The starting design was a 64-residue minibinder that sat with two helices against strands and loops of its target, the UPF0235 protein EA379_00945 from Planctomycetota. All structures and binding outcomes described here were predicted by computation, and none came from an experiment.

Target sequence: MTTIIEPQPDGAILLRVKAVPGARRDAIAGPLGDRLKVRVSAPPEGGRANAAICAMVAAALGVRQRDVEVVSGRSAPEKSLRVRGAPADAAARLGV

Starting binder sequence: NMSTEDLKDEIPELMYKAWRKSMGVTDEQVSDGLRMFLEYKFRKFANKLDKKELEVLYEILKNQ

Here is the predicted structure of the unmutated complex.
Amino acid sequence: MTTIIEPQPDGAILLRVKAVPGARRDAIAGPLGDRLKVRVSAPPEGGRANAAICAMVAAALGVRQRDVEVVSGRSAPEKSLRVRGAPADAAARLGV
Amino acid sequence: NMSTEDLKDEIPELMYKAWRKSMGVTDEQVSDGLRMFLEYKFRKFANKLDKKELEVLYEILKNQ
């Protein structure tokens, strides 16, 4: 069973997201199946959508943006993010 | 009963699927970048519609 938040051996977490591009406002919009739905207004070109997604997740988890990186799906709506230093209550902060 | 925002979240993916069927290609034959770009453009279109228009569009797309 695939989960939205998956612990990693090195203490990081893997966060599965579904990006919804072209929204009027950025928002973490709750679970959608095995992914966290994330509305993003920035266009997909030039990595701007990915940067906005990482910034939103970092803000929600109280980590630095550089602690959140896209590790798969850089060009796709379905993405996985690696988060270093996530708090123990990460699921609660993300609404999952 | 879906909210306006829920409709706007779902319609772009349904429009992508309809576009893909009209082109005669599988999801695997469409690059990730093209899918993301199309869904972005479809969301920009959906943002301009009111809830009644979105509900009609959703029902058309869902039923194909």
């Amino acid at each position: 069973m695939t989960t939205i938040i998956e612990p990693q051996p090195d203490g990081a977490i893997l966060l599965r997201v579904k990006a919804v591009p072209g929204a009027r406002r950025d928002a973490i919009a709750g679970p959608l199946g095995d992914r966290l739905k994330v509305r993003v207004s920035a266009p997909p070109e030039g990595g701007r959508a990915n940067a906005a997604i990482c910034a939103m997740v970092a803000a929600a988890l109280g980590v630095r943006q550089r602690d959140v990186e896209v590790v798969s799906g850089r060009s796709a709506p379905e993405k996985s993010l690696r988060v270093r230093g996530a708090p123990a209550d990460a699921a609660a902060r993300l609404g999952v | 009963n879906m909210s306006t925002e829920d409709l706007k979240d779902e319609i772009p993916e349904l429009m992508y699927k309809a576009w893909r069927k009209s082109m005669g290609v599988t999801d695997e034959q469409v690059s990730d970048g093209l899918r993301m770009f199309l869904e972005y453009k479809f969301r920009k279109f959906a943002n301009k519609l009111d809830k009644k228009e979105l509900e009609v569009l959703y029902e058309i797309l869902k039923n194909q």

On the binder's first helix, D9 formed salt bridges with target K37 and R39, and E13 formed one with target K18. Along the second helix, binder D32, R35, M36, E39, Y40, R43 and N47 covered a proline-rich surface made of target residues P21 to R24, P43, P44 and S75 to P77. Each trial mutated the best binder so far, called the reference, and was compared with it.

In trial 1, D50S was expected to leave affinity about the same. Neither aspartate nor serine made a lasting target contact from this binder loop, and the starting design remained the reference.

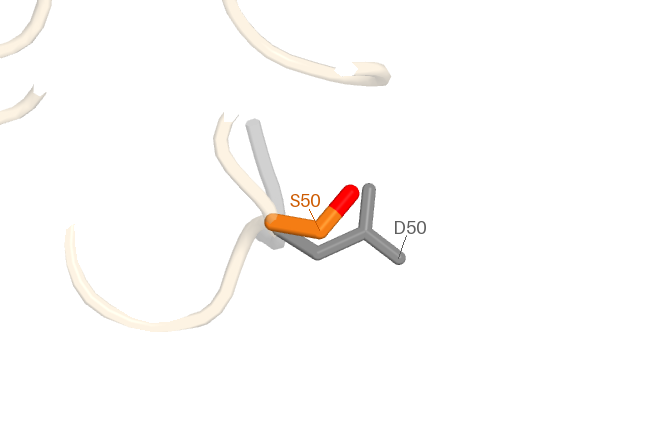
D50S, with no target residue near enough to draw; close-ups show the old side chain in gray, the new one in orange and target residues in blue. These views use one predicted model apiece and draw its polar contacts as dashes; the text follows the consensus of the predictions, so the two can differ.

Trial 2, Y40F, also left predicted affinity essentially unchanged and was not kept. Both rings lay against target P21, G22, P43 and P44, which suggested that the tyrosine hydroxyl added little.

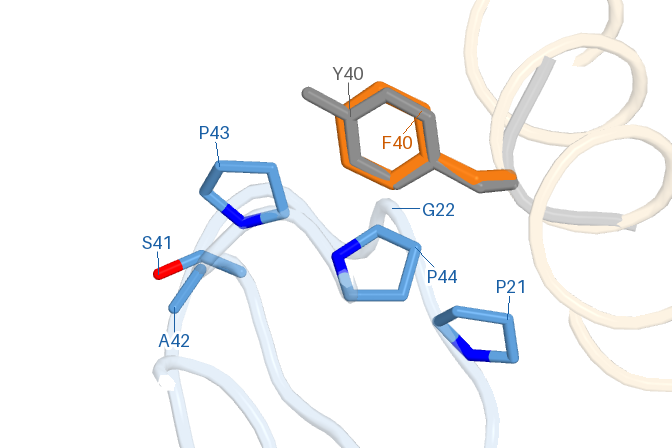
Y40F beside target P21, G22 and S41 to P44.

Y40D, in trial 3, was expected to reduce affinity sharply. The binder could no longer be placed reliably on the target. Aromatic rings stack well against prolines, and a short, charged aspartate was probably a poor substitute on that surface.

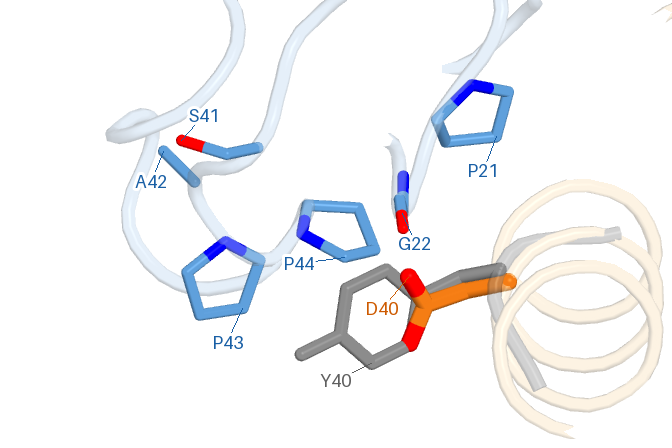
Y40D laid onto the earlier design's pose, with target P21, G22 and S41 to P44.

Trial 4 introduced R35Q, which was expected to enhance affinity. On the second helix, arginine had touched target P77 and formed a salt bridge with target E78, but it also lay near the positive target K18. Glutamine kept only the P77 contact, so relief of that close repulsion may have outweighed the lost bridge. This variant became the reference.

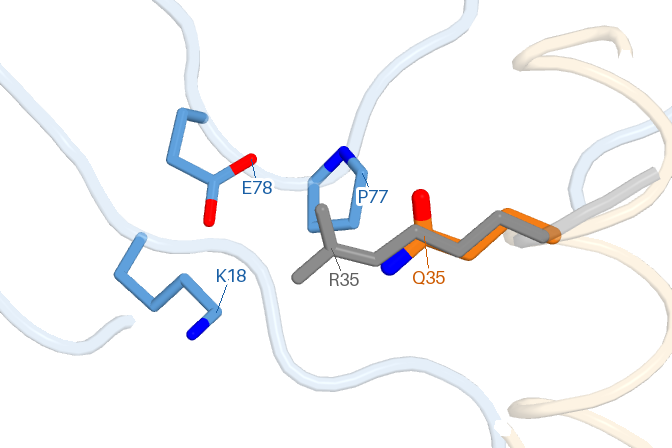
R35Q with target K18, P77 and E78.

Trial 5 combined Y40A and K44R, and the pair was expected to reduce affinity greatly. No dependable binding pose emerged. Alanine removed the ring that had covered the target prolines, whereas binder K44 had only grazed target G22. The lost ring was the likelier cause, although the two mutations were not separated.

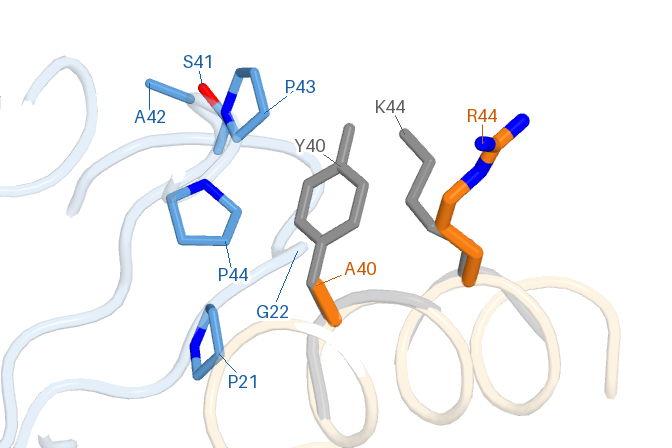
Y40A and K44R superimposed on the earlier pose, with target P21, G22 and S41 to P44.

Together, N1S and E39L in trial 6 were expected to enhance affinity. Binder residue 1, in a loop, had no stable contact before or after. At binder position 39, glutamate had rested on target P21, while leucine reached target P77 as well, plausibly a better match for two nonpolar rings. A close approach between the negative charges of binder E13 and target E78 also disappeared. Neither mutation was tested alone, and both were carried forward.

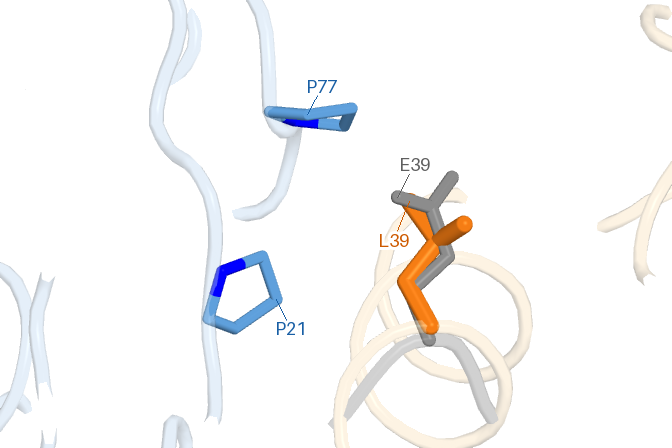
E39L with target P21 and P77.

For Q35K, in trial 7, no appreciable change in affinity was expected, and glutamine stayed. Lysine retained the contact with target P77 without the close approach to target K18 that arginine had made. Positive charge in itself therefore seemed tolerable here.

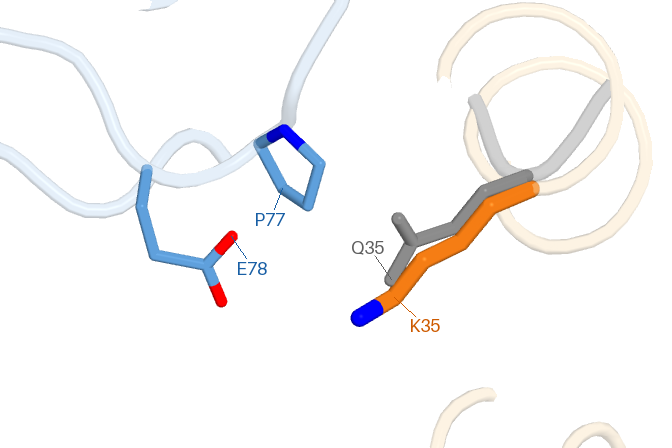
Q35K with target P77 and E78.

E5R was expected to reduce affinity in trial 8. The glutamate, on the binder's first helix, had formed a salt bridge with target R39. Arginine still lay against that residue but brought two positive charges together, which probably accounted for the decline.

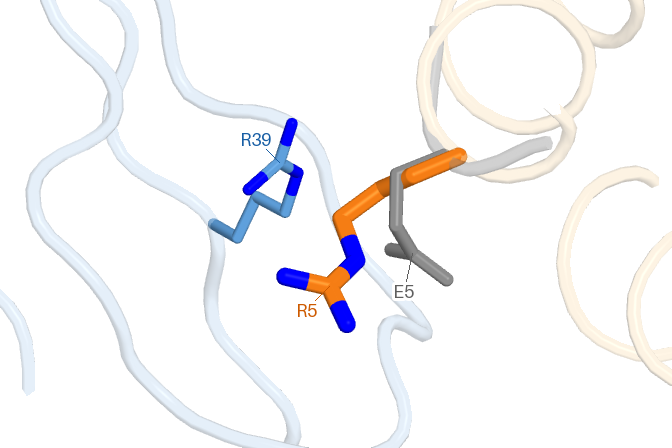
E5R beside target R39.

Trial 9 paired L39R with Y40T and was expected to reduce affinity severely. The original residues had together covered target P21, G22, P43, P44 and P77, whereas the variant had no trustworthy placement. A charged arginine and a small threonine presumably suited this largely nonpolar patch poorly, but their shares of the loss were unresolved.

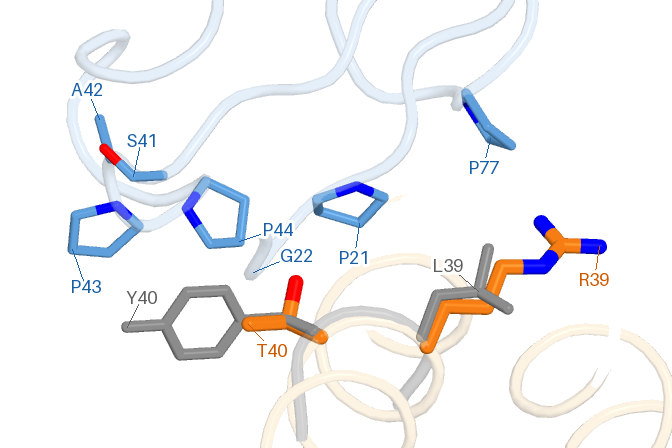
L39R and Y40T laid onto the earlier pose, with target P21, G22, S41 to P44 and P77.

In trial 10, R43Y was expected to reduce affinity by a wide margin. The second-helix arginine had lain along target P21, G22 and A23, near the like charge of target R39. Tyrosine kept those three contacts, added target V20 and removed the apparent repulsion, so the contacts did not explain the result.

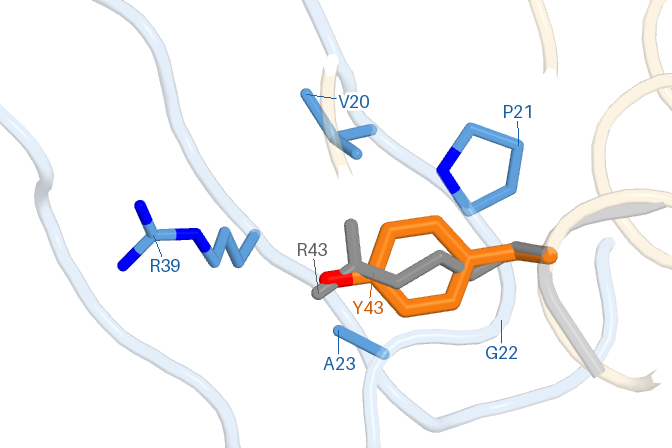
R43Y with target V20 to A23 and R39.

P12A, the mutation in trial 11, was expected to enhance affinity and entered the reference. Neither residue made a persistent target contact. Elsewhere, binder R43 gained a contact with target V20, and binder E5 lost its salt bridge to target R39. Proline disrupts helical hydrogen bonding while alanine favors a helix, so the benefit may have come indirectly, through the shape or stability of the first helix.

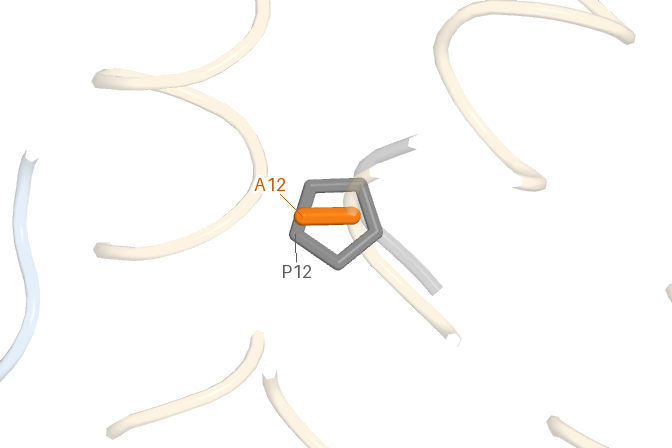
P12A, with no target residue close enough to be shown.

With Y40S in trial 12, a large reduction in affinity was expected. The binder's position became uncertain, probably because serine was too small and polar to replace the ring against target P21, G22, P43 and P44.

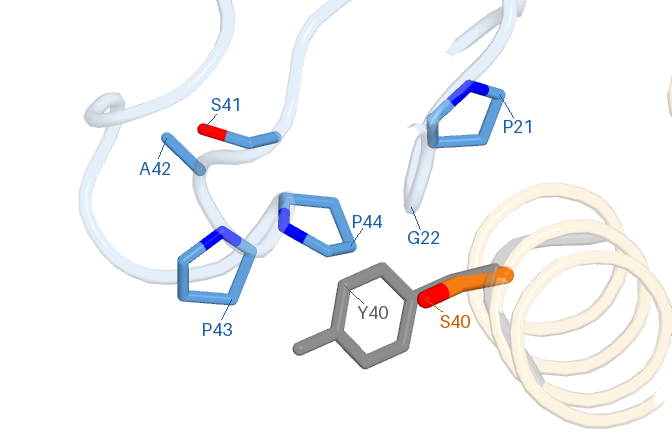
Y40S superimposed on the earlier pose, with target P21, G22 and S41 to P44.

Trial 13, Y40E, was likewise expected to reduce affinity steeply and yielded no reliable pose. Glutamate has more reach than aspartate, but it too offered the target prolines a charged group where an aromatic face had been.

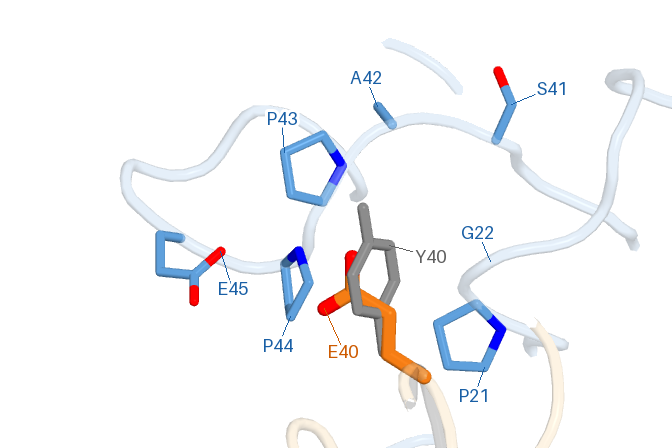
Y40E laid onto the earlier pose, with target P21, G22 and S41 to E45.

Trial 14 repeated Y40F on the updated reference, and affinity was again expected to hold steady. Phenylalanine preserved all the tyrosine's contacts, reinforcing the inference that the ring mattered more than its hydroxyl. The reference kept tyrosine.

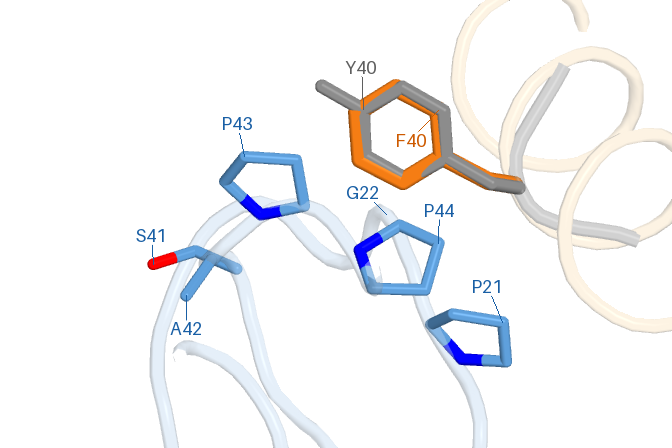
Y40F with target P21, G22 and S41 to P44.

The combination of E13W and Q35V in trial 15 was expected to reduce affinity. Tryptophan gave up the first-helix salt bridge to target K18 and found no lasting contact in return, while valine touched target P77 as glutamine had. The lost bridge was the more plausible cause, though neither mutation was isolated.

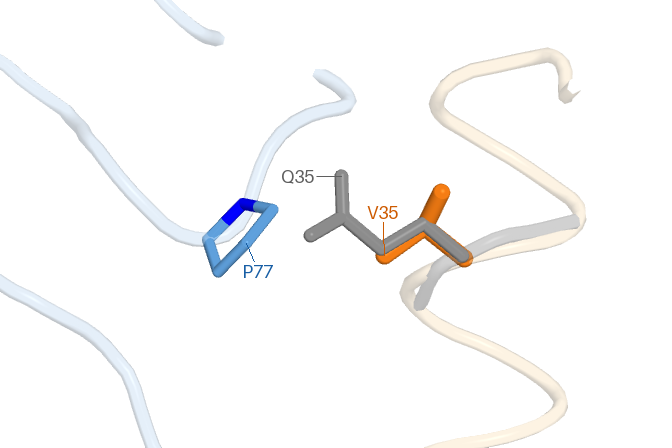
Q35V beside target P77.

Y40L, in trial 16, was expected to reduce affinity markedly. The binder adopted a different pose, in which leucine touched target P21 and G22 but not target P43 or P44. Hydrophobicity alone appeared insufficient, perhaps because only a broad, flat ring could span both segments of the target.

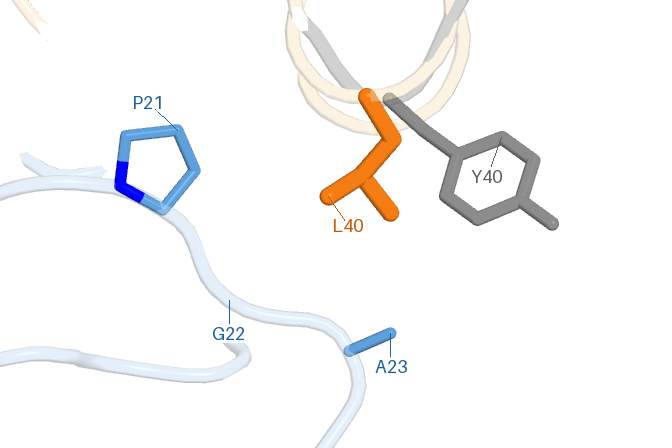
Y40L with the old binder laid onto the new pose, showing target P21, G22 and A23.

Trial 17 combined D6W and Y40L, which were expected to reduce affinity drastically. Binder D6, on the first helix, had formed salt bridges with target K37 and R39 that tryptophan could not make, and the variant had no well-defined pose. Because Y40L alone had already produced a large predicted loss, the cost of D6W remained unknown.

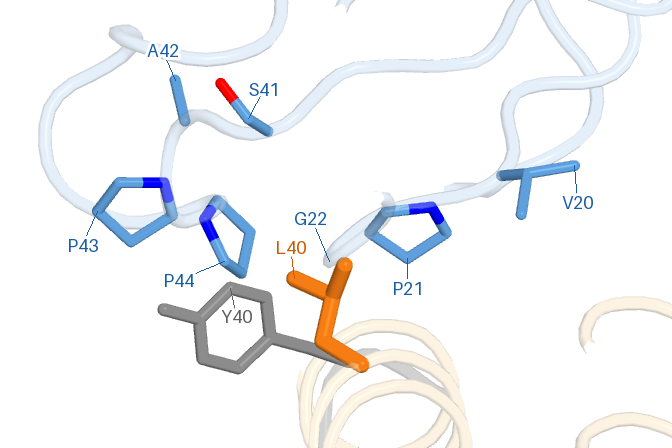
Y40L superimposed on the earlier pose, with target V20 to G22 and S41 to P44.

In trial 18, F37Y was expected to have little effect on affinity and was not adopted. The second-helix phenylalanine had only brushed target E45, and tyrosine made similarly faint contact with target P44 and E45, consistent with a position at the rim of the interface.

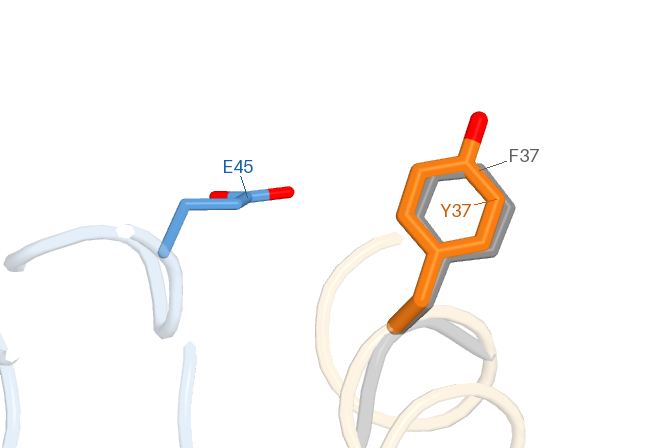
F37Y beside target E45.

The best design was therefore the reference established in trial 11, carrying N1S, P12A, R35Q and E39L. Its interface was modelled with confidence, and together these mutations were expected to enhance affinity greatly over the start.

Final binder sequence: SMSTEDLKDEIAELMYKAWRKSMGVTDEQVSDGLQMFLLYKFRKFANKLDKKELEVLYEILKNQ

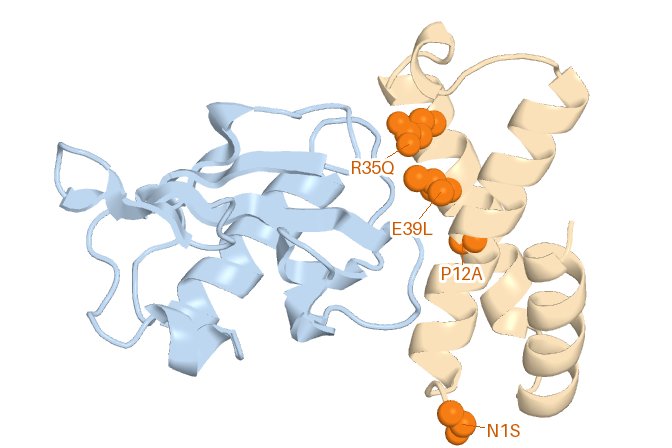
The whole final complex, with the target in pale blue, the binder in pale orange and side chains that differ from the start as orange spheres.

Overall, the predictions favored a binder that covered the target's prolines with nonpolar side chains and met its basic residues with acidic ones. The clearest preference was for tyrosine or phenylalanine at binder position 40, spanning target P21, G22, P43 and P44. Binder M36 and L39 extended that cover to target P77, where glutamine or lysine at binder position 35 did equally well. Arginine was strongly preferred to tyrosine at binder position 43. Binder D32 rested on target S75 and A76, and binder N47 hydrogen-bonded to the backbone of target G22, although these two, like binder M36 and D9, were never varied. On the first helix, binder D6 and D9 paired with target K37 and R39, binder E13 paired with target K18, and alanine was favored over proline at binder position 12. The predictions argued against small, acidic or aliphatic replacements for binder Y40, against arginine at binder positions 5 and 35 near the target's positive charges and, less certainly, against giving up the salt bridge to target K18.